Student: The target is UPF0102 protein DCW33_04365 from Pseudomonadota: MSQQQLVGQIGEWACVSYFVLVHHYHLIDKNYRCRAGEVDCIFSAQQTIIFTEVKTRTSGTYEHATASVDISKRKRILRTAEWFLQQYPFYGNRSTRFDVVVIMLNNLSIHWISDAFGDDTACHR

The starting antibody Fv, numbered sequentially along each chain, is: VH: QVQLKESGPGLVAPSQSLSITCTVSGLSVSKYAANWVRQPPGKGLEWLGMITKKGSAYYNSTLKSRLSISKDNSKSQIFLKMNSLQTIDDARYYCVRGPVGSSTLAYWGQGTLVTVSA VL: QAVVTQESALTTSPGETVTLTCRSSTGAVGNINEANWVQEKPDHLFTGLIGATSDRVPGVPARFSGSLIGDKAALTITGAQTEDEAIYFCALTSFRNLVFGGGTKLTVL

Computed backbone of the complex, before any changes:
Amino acid sequence: MSQQQLVGQIGEWACVSYFVLVHHYHLIDKNYRCRAGEVDCIFSAQQTIIFTEVKTRTSGTYEHATASVDISKRKRILRTAEWFLQQYPFYGNRSTRFDVVVIMLNNLSIHWISDAFGDDTACHR
Amino acid sequence: QVQLKESGPGLVAPSQSLSITCTVSGLSVSKYAANWVRQPPGKGLEWLGMITKKGSAYYNSTLKSRLSISKDNSKSQIFLKMNSLQTIDDARYYCVRGPVGSSTLAYWGQGTLVTVSA
Amino acid sequence: QAVVTQESALTTSPGETVTLTCRSSTGAVGNINEANWVQEKPDHLFTGLIGATSDRVPGVPARFSGSLIGDKAALTITGAQTEDEAIYFCALTSFRNLVFGGGTKLTVL
Repeated sequence: MSQQQLVGQIGEWACVSYFVLVHHYHLIDKNYRCRAGEVDCIFSAQQTIIFTEVKTRTSGTYEHATASVDISKRKRILRTAEWFLQQYPFYGNRSTRFDVVVIMLNNLSIHWISDAFGDDTACHR
Repeated sequence: QVQLKESGPGLVAPSQSLSITCTVSGLSVSKYAANWVRQPPGKGLEWLGMITKKGSAYYNSTLKSRLSISKDNSKSQIFLKMNSLQTIDDARYYCVRGPVGSSTLAYWGQGTLVTVSA
Repeated sequence: QAVVTQESALTTSPGETVTLTCRSSTGAVGNINEANWVQEKPDHLFTGLIGATSDRVPGVPARFSGSLIGDKAALTITGAQTEDEAIYFCALTSFRNLVFGGGTKLTVL
């Protein structure tokens, strides 16, 4: 396992712990992959399914790090979410939300951007 | 308050088709998924399939070749069609839906009894 | 196809806490299986109690709760009442499918 892979795994588990323990979200799946792409974390919160991109940093400050996700990555995440809902159609009536979380391991901080993008945002920005 | 009412033929001849209509009052069917479930006499429940709020249908894999689920948003109706009925299809048939924003099995109709006989 | 297994019968008394379980033949039950709990009373009166494993249907009494316990979905009735005597079905979702358990007959004496 590379150092970079380990850093990513630590960041993802920090994200899961934060949302499950602090916000009482339910973890549906972690590192969901399908032919359309992948999503780092999938949570549910009562009436919402939340697809979360996790960015992990080991240096620098949050002010210098951008939480933005390029348009190509947004489209892959959106297609992956659509595929997930087709495979698990019982989630299909819930609202969907796409979050970005930046984990700063150097100072143990978590920066959460709720509703960071949507289908309209990805296609018409 | 959500109300669901199933309307079906009651008696069906062997090898014929079944059509059941679920009429939903109170809210538009375009906002909800709906399920069809049956209970044979003296037995447990069997899920037949569902239709999402967007109109995509999914079916119990063992029955898929015989089933069709559709809806008409303007009439607030959900339809079940089942082909090639036999006596093993004797059951009370239910439409079922969840609360707004949910696919859960929360709200049930009274069911309609279907009997397959000559 | 998955087999969903429930206790065939349980007996409790008014005021007692009882837990019904729901197991899958294909593995541990998780949040992705979105367990549903449904009550059947005479004559063919079905009421949804719990969806999405732990979400109480609006209007359902607070004594009904859903959870995951070990590898199973569970329905707990805290302070059972005589009107809770019924048959309880669980349903588990999986890949484009939903499977009911055989039902648990709860007797409240």

Tutor: All structures and binding outcomes here are predictions from modeled complexes, not measurements.

Student: What's the binding verdict on the first round, VH A33->R?

Tutor: Unfavorable: weaker predicted binding. This CDR-H1 alanine only grazes target N93, and with arginine there is no reliably modeled complex. A long, charged side chain may not fit here, though no contacts are available to confirm that.

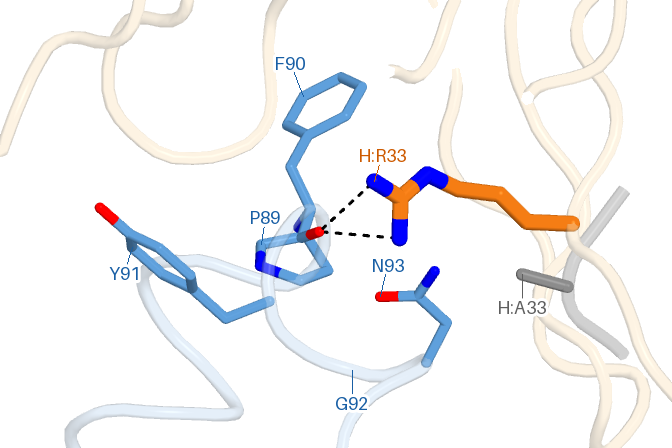
VH A33->R near target P89, F90, Y91, G92 and N93, with the old side chain gray, the new one orange and target residues blue. Throughout, dashed lines are the polar contacts of just the one model drawn; the discussion ignores those that don't recur across predictions.

Student: Does VL N31->W lose or gain affinity relative to the parent sequence?

Tutor: It gains predicted affinity. In CDR-L1, asparagine hydrogen-bonds to the backbone of target L27 and, through its own backbone, to target Y91. Tryptophan instead rests against target H26, while the backbone of VL I32 takes up a bond to Y91. A broad aromatic face plausibly suits the histidine ring. The substitution joins the parent sequence.

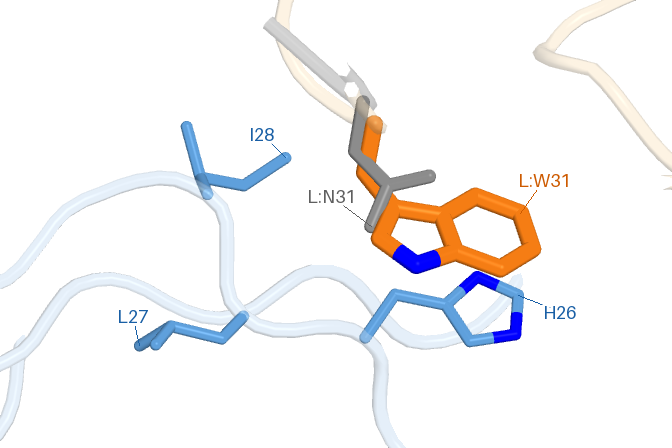
VL N31->W beside target H26, L27 and I28.

Student: Does VL W31->D retain less affinity than the parent sequence?

Tutor: Yes, it is predicted to retain far less. The ring that lies against target H26 is gone, and the antibody has no dependable placement. A small, charged carboxylate is probably a poor replacement for that surface, being costly to remove from water.

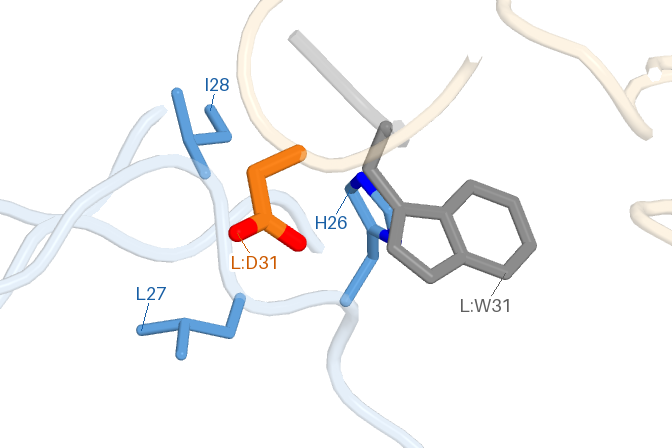
VL W31->D with target H26, L27 and I28.

Student: What's the verdict on VH G101->T / VL S54->D?

Tutor: Favorable: stronger predicted binding. In CDR-H3, glycine only brushes target Q47, N93 and R94, whereas threonine packs against Q47 and bonds to N93 through its backbone. In CDR-L2, aspartate turns serine's faint contact with target H26 into a hydrogen bond. Nearby, VH S102 now meets target R94 and VH T104 meets target F90, while VH S103 loses its packing and hydrogen bond with F90. Either substitution could be responsible, and both enter the parent sequence.

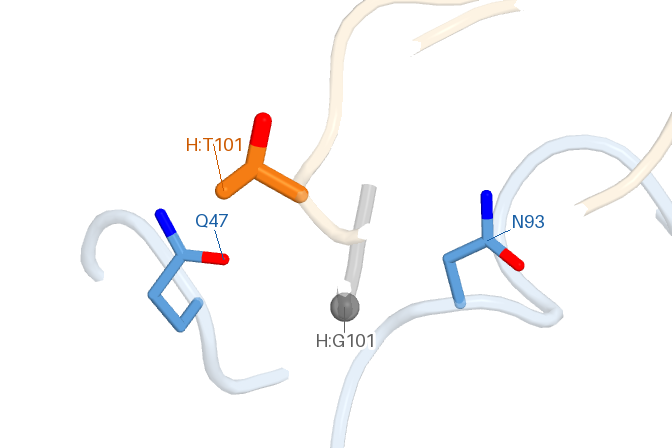
VH G101->T with target Q47 and N93.

Student: Is affinity lost or gained with VL W31->G?

Tutor: Predicted affinity is lost. Glycine has no side chain to lay against target H26 and only skims target L27, I28 and Y91. VL F95 picks up packing with target Y88, and VL R96 with target P89, but these apparently do not make up for the missing ring.

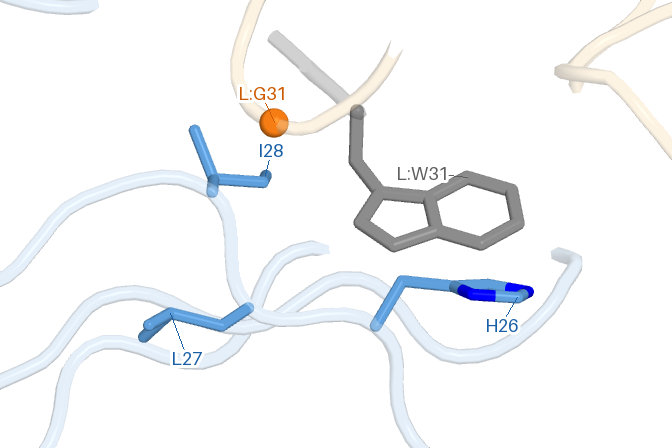
VL W31->G near target H26, L27 and I28.

Student: Does VL I32->L / VL L98->I retain less affinity than the parent sequence?

Tutor: Yes, less is predicted. Leucine at VL 32 keeps the packing with target I28 and Y88 and the backbone bond to target Y91, and adds packing with target F84 and Y91. VL W31 also gains a backbone bond to Y91. At VL 98, either residue lies against target F90. These contacts don't explain the decline, and neither substitution can be singled out.

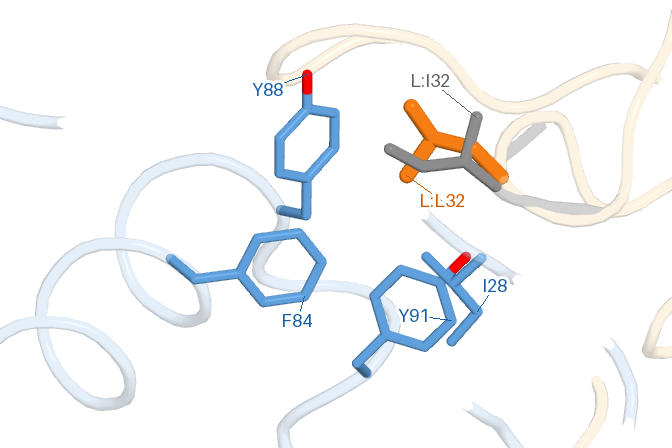
VL I32->L among target I28, F84, Y88 and Y91.

Student: What's the binding verdict on VL R96->F?

Tutor: Unfavorable: much weaker predicted binding. This CDR-L3 arginine hydrogen-bonds to the backbone of target Q86 and to target Q87. Phenylalanine preserves packing and a separate backbone-to-backbone bond with Q87, but loses those two bonds. VH S102 also parts from target R94. This polar patch seems to call for hydrogen-bond donors, which a phenyl ring lacks.

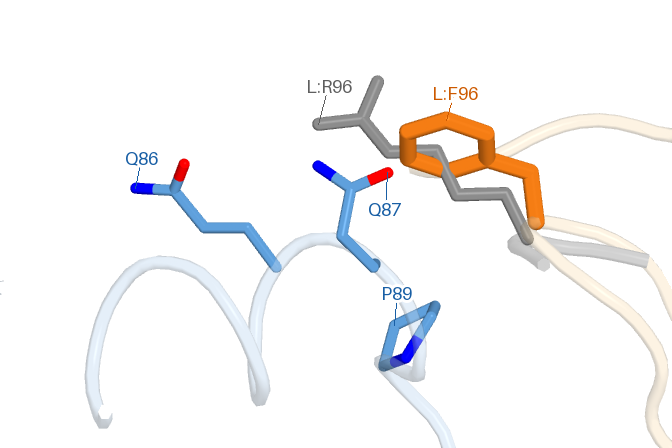
VL R96->F beside target Q86, Q87 and P89.

Student: Does VL W31->G / VL D54->S lose or gain affinity?

Tutor: It loses affinity in the prediction. Both contacts with target H26 disappear: glycine gives up the tryptophan packing, and serine, unlike the hydrogen-bonded aspartate, makes no lasting contact. VL E34 gains a bond to target Y91, and VL R96 packs against target P89. Since the glycine is unfavorable by itself, this round doesn't establish what the aspartate is worth.

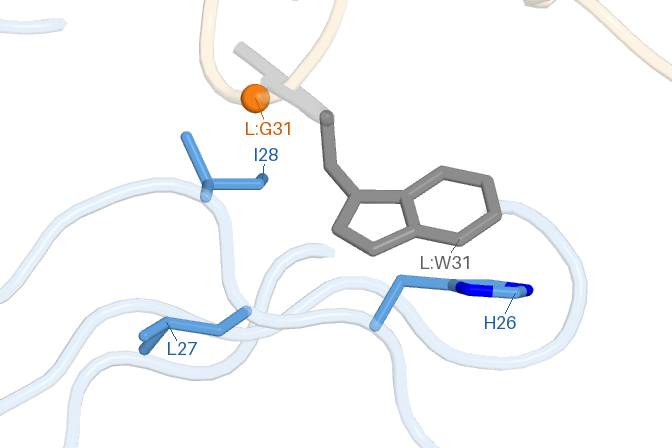
VL W31->G with target H26, L27 and I28.

Student: Does VH S102->N retain less affinity than the parent sequence?

Tutor: No, it is expected to retain about the same. Both residues sit against target R94, and asparagine adds a hydrogen bond to the backbone of target Q46. That bond may only repay the cost of giving up bonds to water. The parent sequence keeps serine.

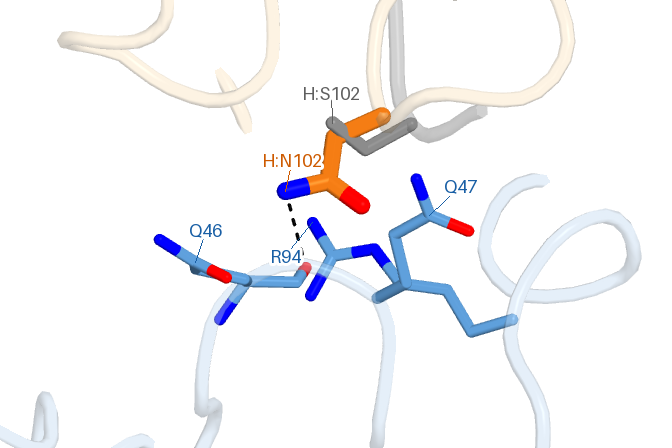
VH S102->N near target Q46, Q47 and R94.

Student: What's the verdict on VH Y58->K?

Tutor: Unfavorable: weaker modeled binding. The CDR-H2 tyrosine rests on target P89, while lysine lies against target Q86 instead. VH W47 and VH T104 lose contact with target F90, and VH S102 with target R94, although VH S103 regains its F90 contacts and VH K53 meets target N93. Aromatic rings often pair well with proline, so losing that pairing may account for the result.

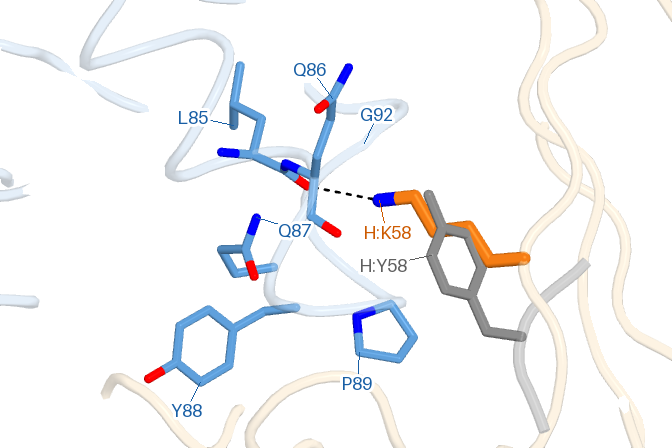
VH Y58->K with target residues including Q86, Q87, Y88 and P89.

Student: Does affinity rise or fall with VL W31->E?

Tutor: Predicted affinity falls sharply. The tryptophan that covers target H26 is removed, and no convincing bound arrangement emerges. Glutamate reaches farther than aspartate yet fares similarly, which suggests that negative charge is unwelcome at this position at either length.

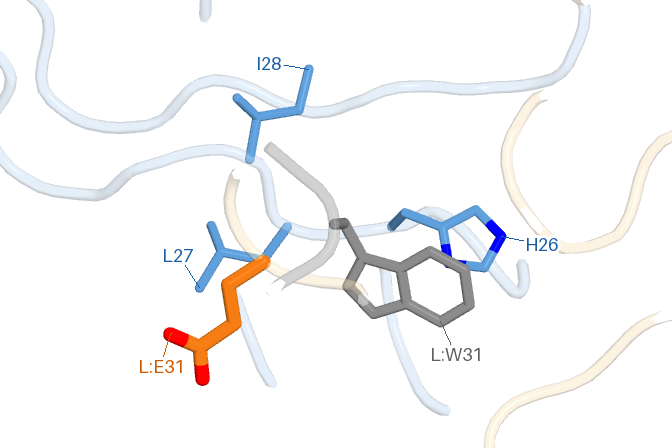
VL W31->E beside target H26, L27 and I28.

Student: Does VL W31->N retain less affinity than the parent sequence?

Tutor: Yes, its computed affinity is lower. The restored asparagine touches target H26, as tryptophan does, and also bonds to the backbone of target L27. Merely reaching H26 therefore seems insufficient, and the breadth of the aromatic surface is the likelier advantage.

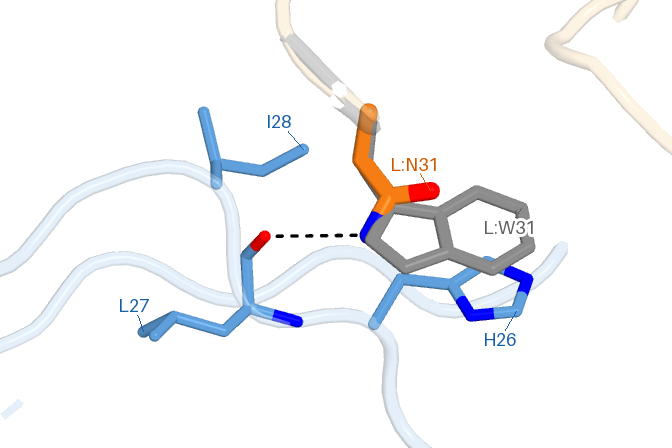
VL W31->N near target H26, L27 and I28.

Student: What's the binding verdict on VH A33->S?

Tutor: Indifferent: no real change is predicted. Where alanine scarcely reaches target N93, serine hydrogen-bonds to it through both backbone and side chain. Set beside the arginine result, this suggests that small size matters more here than extra polar bonds. Alanine stays.

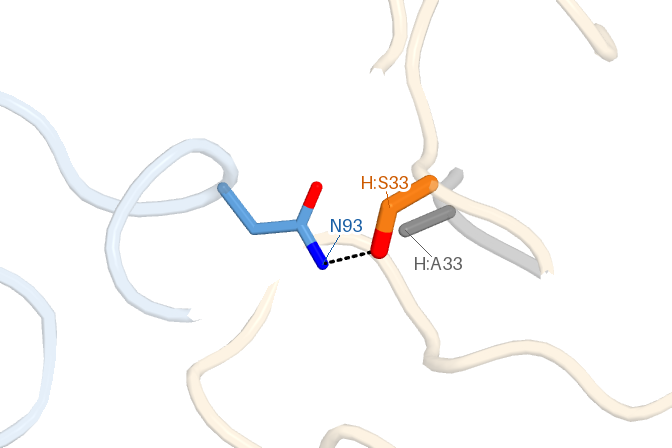
VH A33->S beside target N93.

Student: Does VL F95->G lose or gain affinity?

Tutor: It gains predicted affinity. Phenylalanine packs against target Q87, while glycine makes only glancing contact with target Q87 through F90. Its neighbor VL R96 shifts its packing from Q87 to target P89. Less bulk or a freer backbone may let CDR-L3 settle more comfortably, though the contacts alone don't establish that. Glycine is carried into the parent sequence.

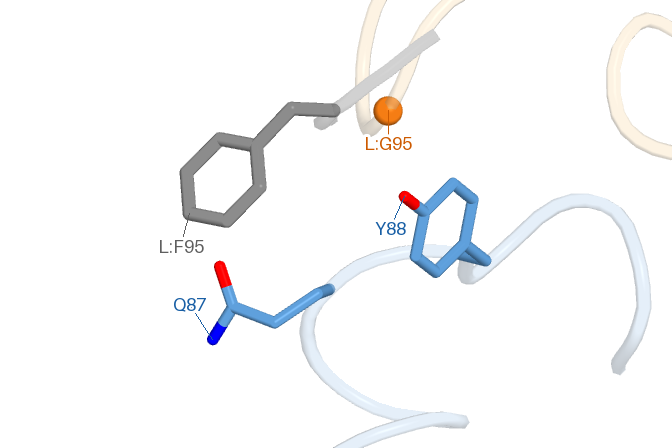
VL F95->G with target Q87 and Y88.

Student: Does VH Y32->D / VH Y58->W retain less affinity than the parent sequence?

Tutor: No, its predicted affinity is about the same. At VH 32, aspartate replaces tyrosine's marginal contact with target N93 with a hydrogen bond. At VH 58, tryptophan rests on target P89 just as tyrosine does. VH K53 also bonds to the backbone of target G92, and VL R96 regains packing with target Q87. Another aromatic may be acceptable at VH 58, but the two substitutions could be offsetting each other. Neither is kept.

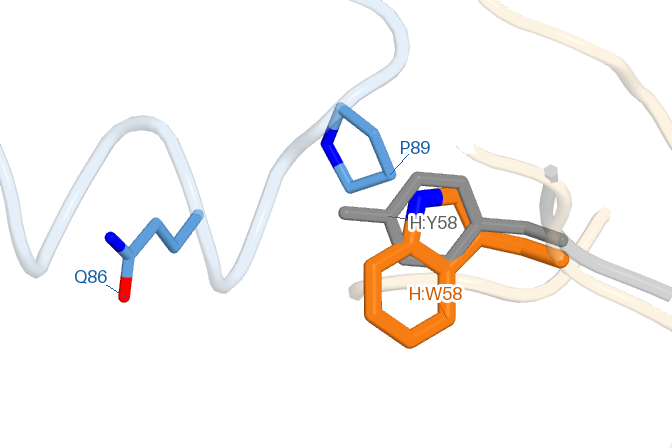
VH Y58->W near target Q86 and P89.

Student: What's the verdict on VH Y58->M?

Tutor: Unfavorable: weaker predicted binding. Methionine keeps tyrosine's contact with target P89 and also reaches target F90, while VH S102 loses its packing with target R94. As with lysine, a flexible chain appears to serve less well than a flat ring, even when it is nonpolar and touches the proline.

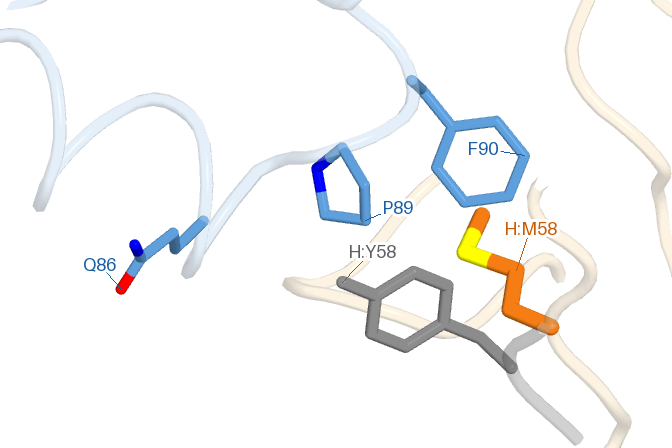
VH Y58->M with target Q86, P89 and F90.

Student: Which design comes out best overall?

Tutor: The one carrying VH G101->T / VL N31->W / VL S54->D / VL F95->G. It is predicted to bind far better than the starting antibody, and its interface is modeled with confidence. Its sequence is: VH: QVQLKESGPGLVAPSQSLSITCTVSGLSVSKYAANWVRQPPGKGLEWLGMITKKGSAYYNSTLKSRLSISKDNSKSQIFLKMNSLQTIDDARYYCVRGPVTSSTLAYWGQGTLVTVSA VL: QAVVTQESALTTSPGETVTLTCRSSTGAVGWINEANWVQEKPDHLFTGLIGATDDRVPGVPARFSGSLIGDKAALTITGAQTEDEAIYFCALTSGRNLVFGGGTKLTVL

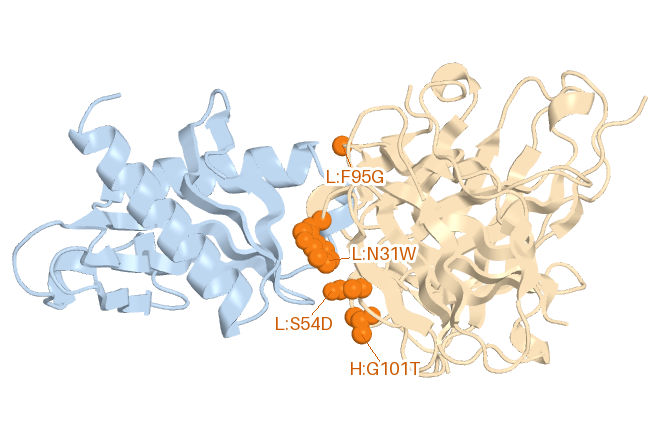
The whole final complex, with the target pale blue, the binder pale orange and the side chains that differ from the start as orange spheres.

Student: What does this target want from a binder?

Tutor: The predictions favor largely nonpolar packing around target P89 and F90. VH W47, M50 and T104 and VL T93 and L98 surround F90, though none is varied alone. Against P89, they favor an aromatic ring at VH 58. At VL 96, they strongly prefer arginine, which bonds to the backbone of target Q86, over phenylalanine, and next door at VL 95 they prefer glycine to phenylalanine.

At target H26, they favor tryptophan at VL 31 over every alternative tried. VL D54, bonding to the same histidine, and VH T101, lying against target Q47, are favored as a pair. The modeled interface also keeps VL I32 against target I28 and Y88, and a salt bridge from VL E34 to target R94.

The predictions argue against acidic residues at VL 31, arginine at VH 33, lysine or methionine at VH 58, and the combined isomer swap at VL 32 and 98. Extra hydrogen bonds from VH 33 or VH 102 bring no clear predicted benefit, so a side chain that suits its patch of the target appears to matter more than one that simply adds contacts.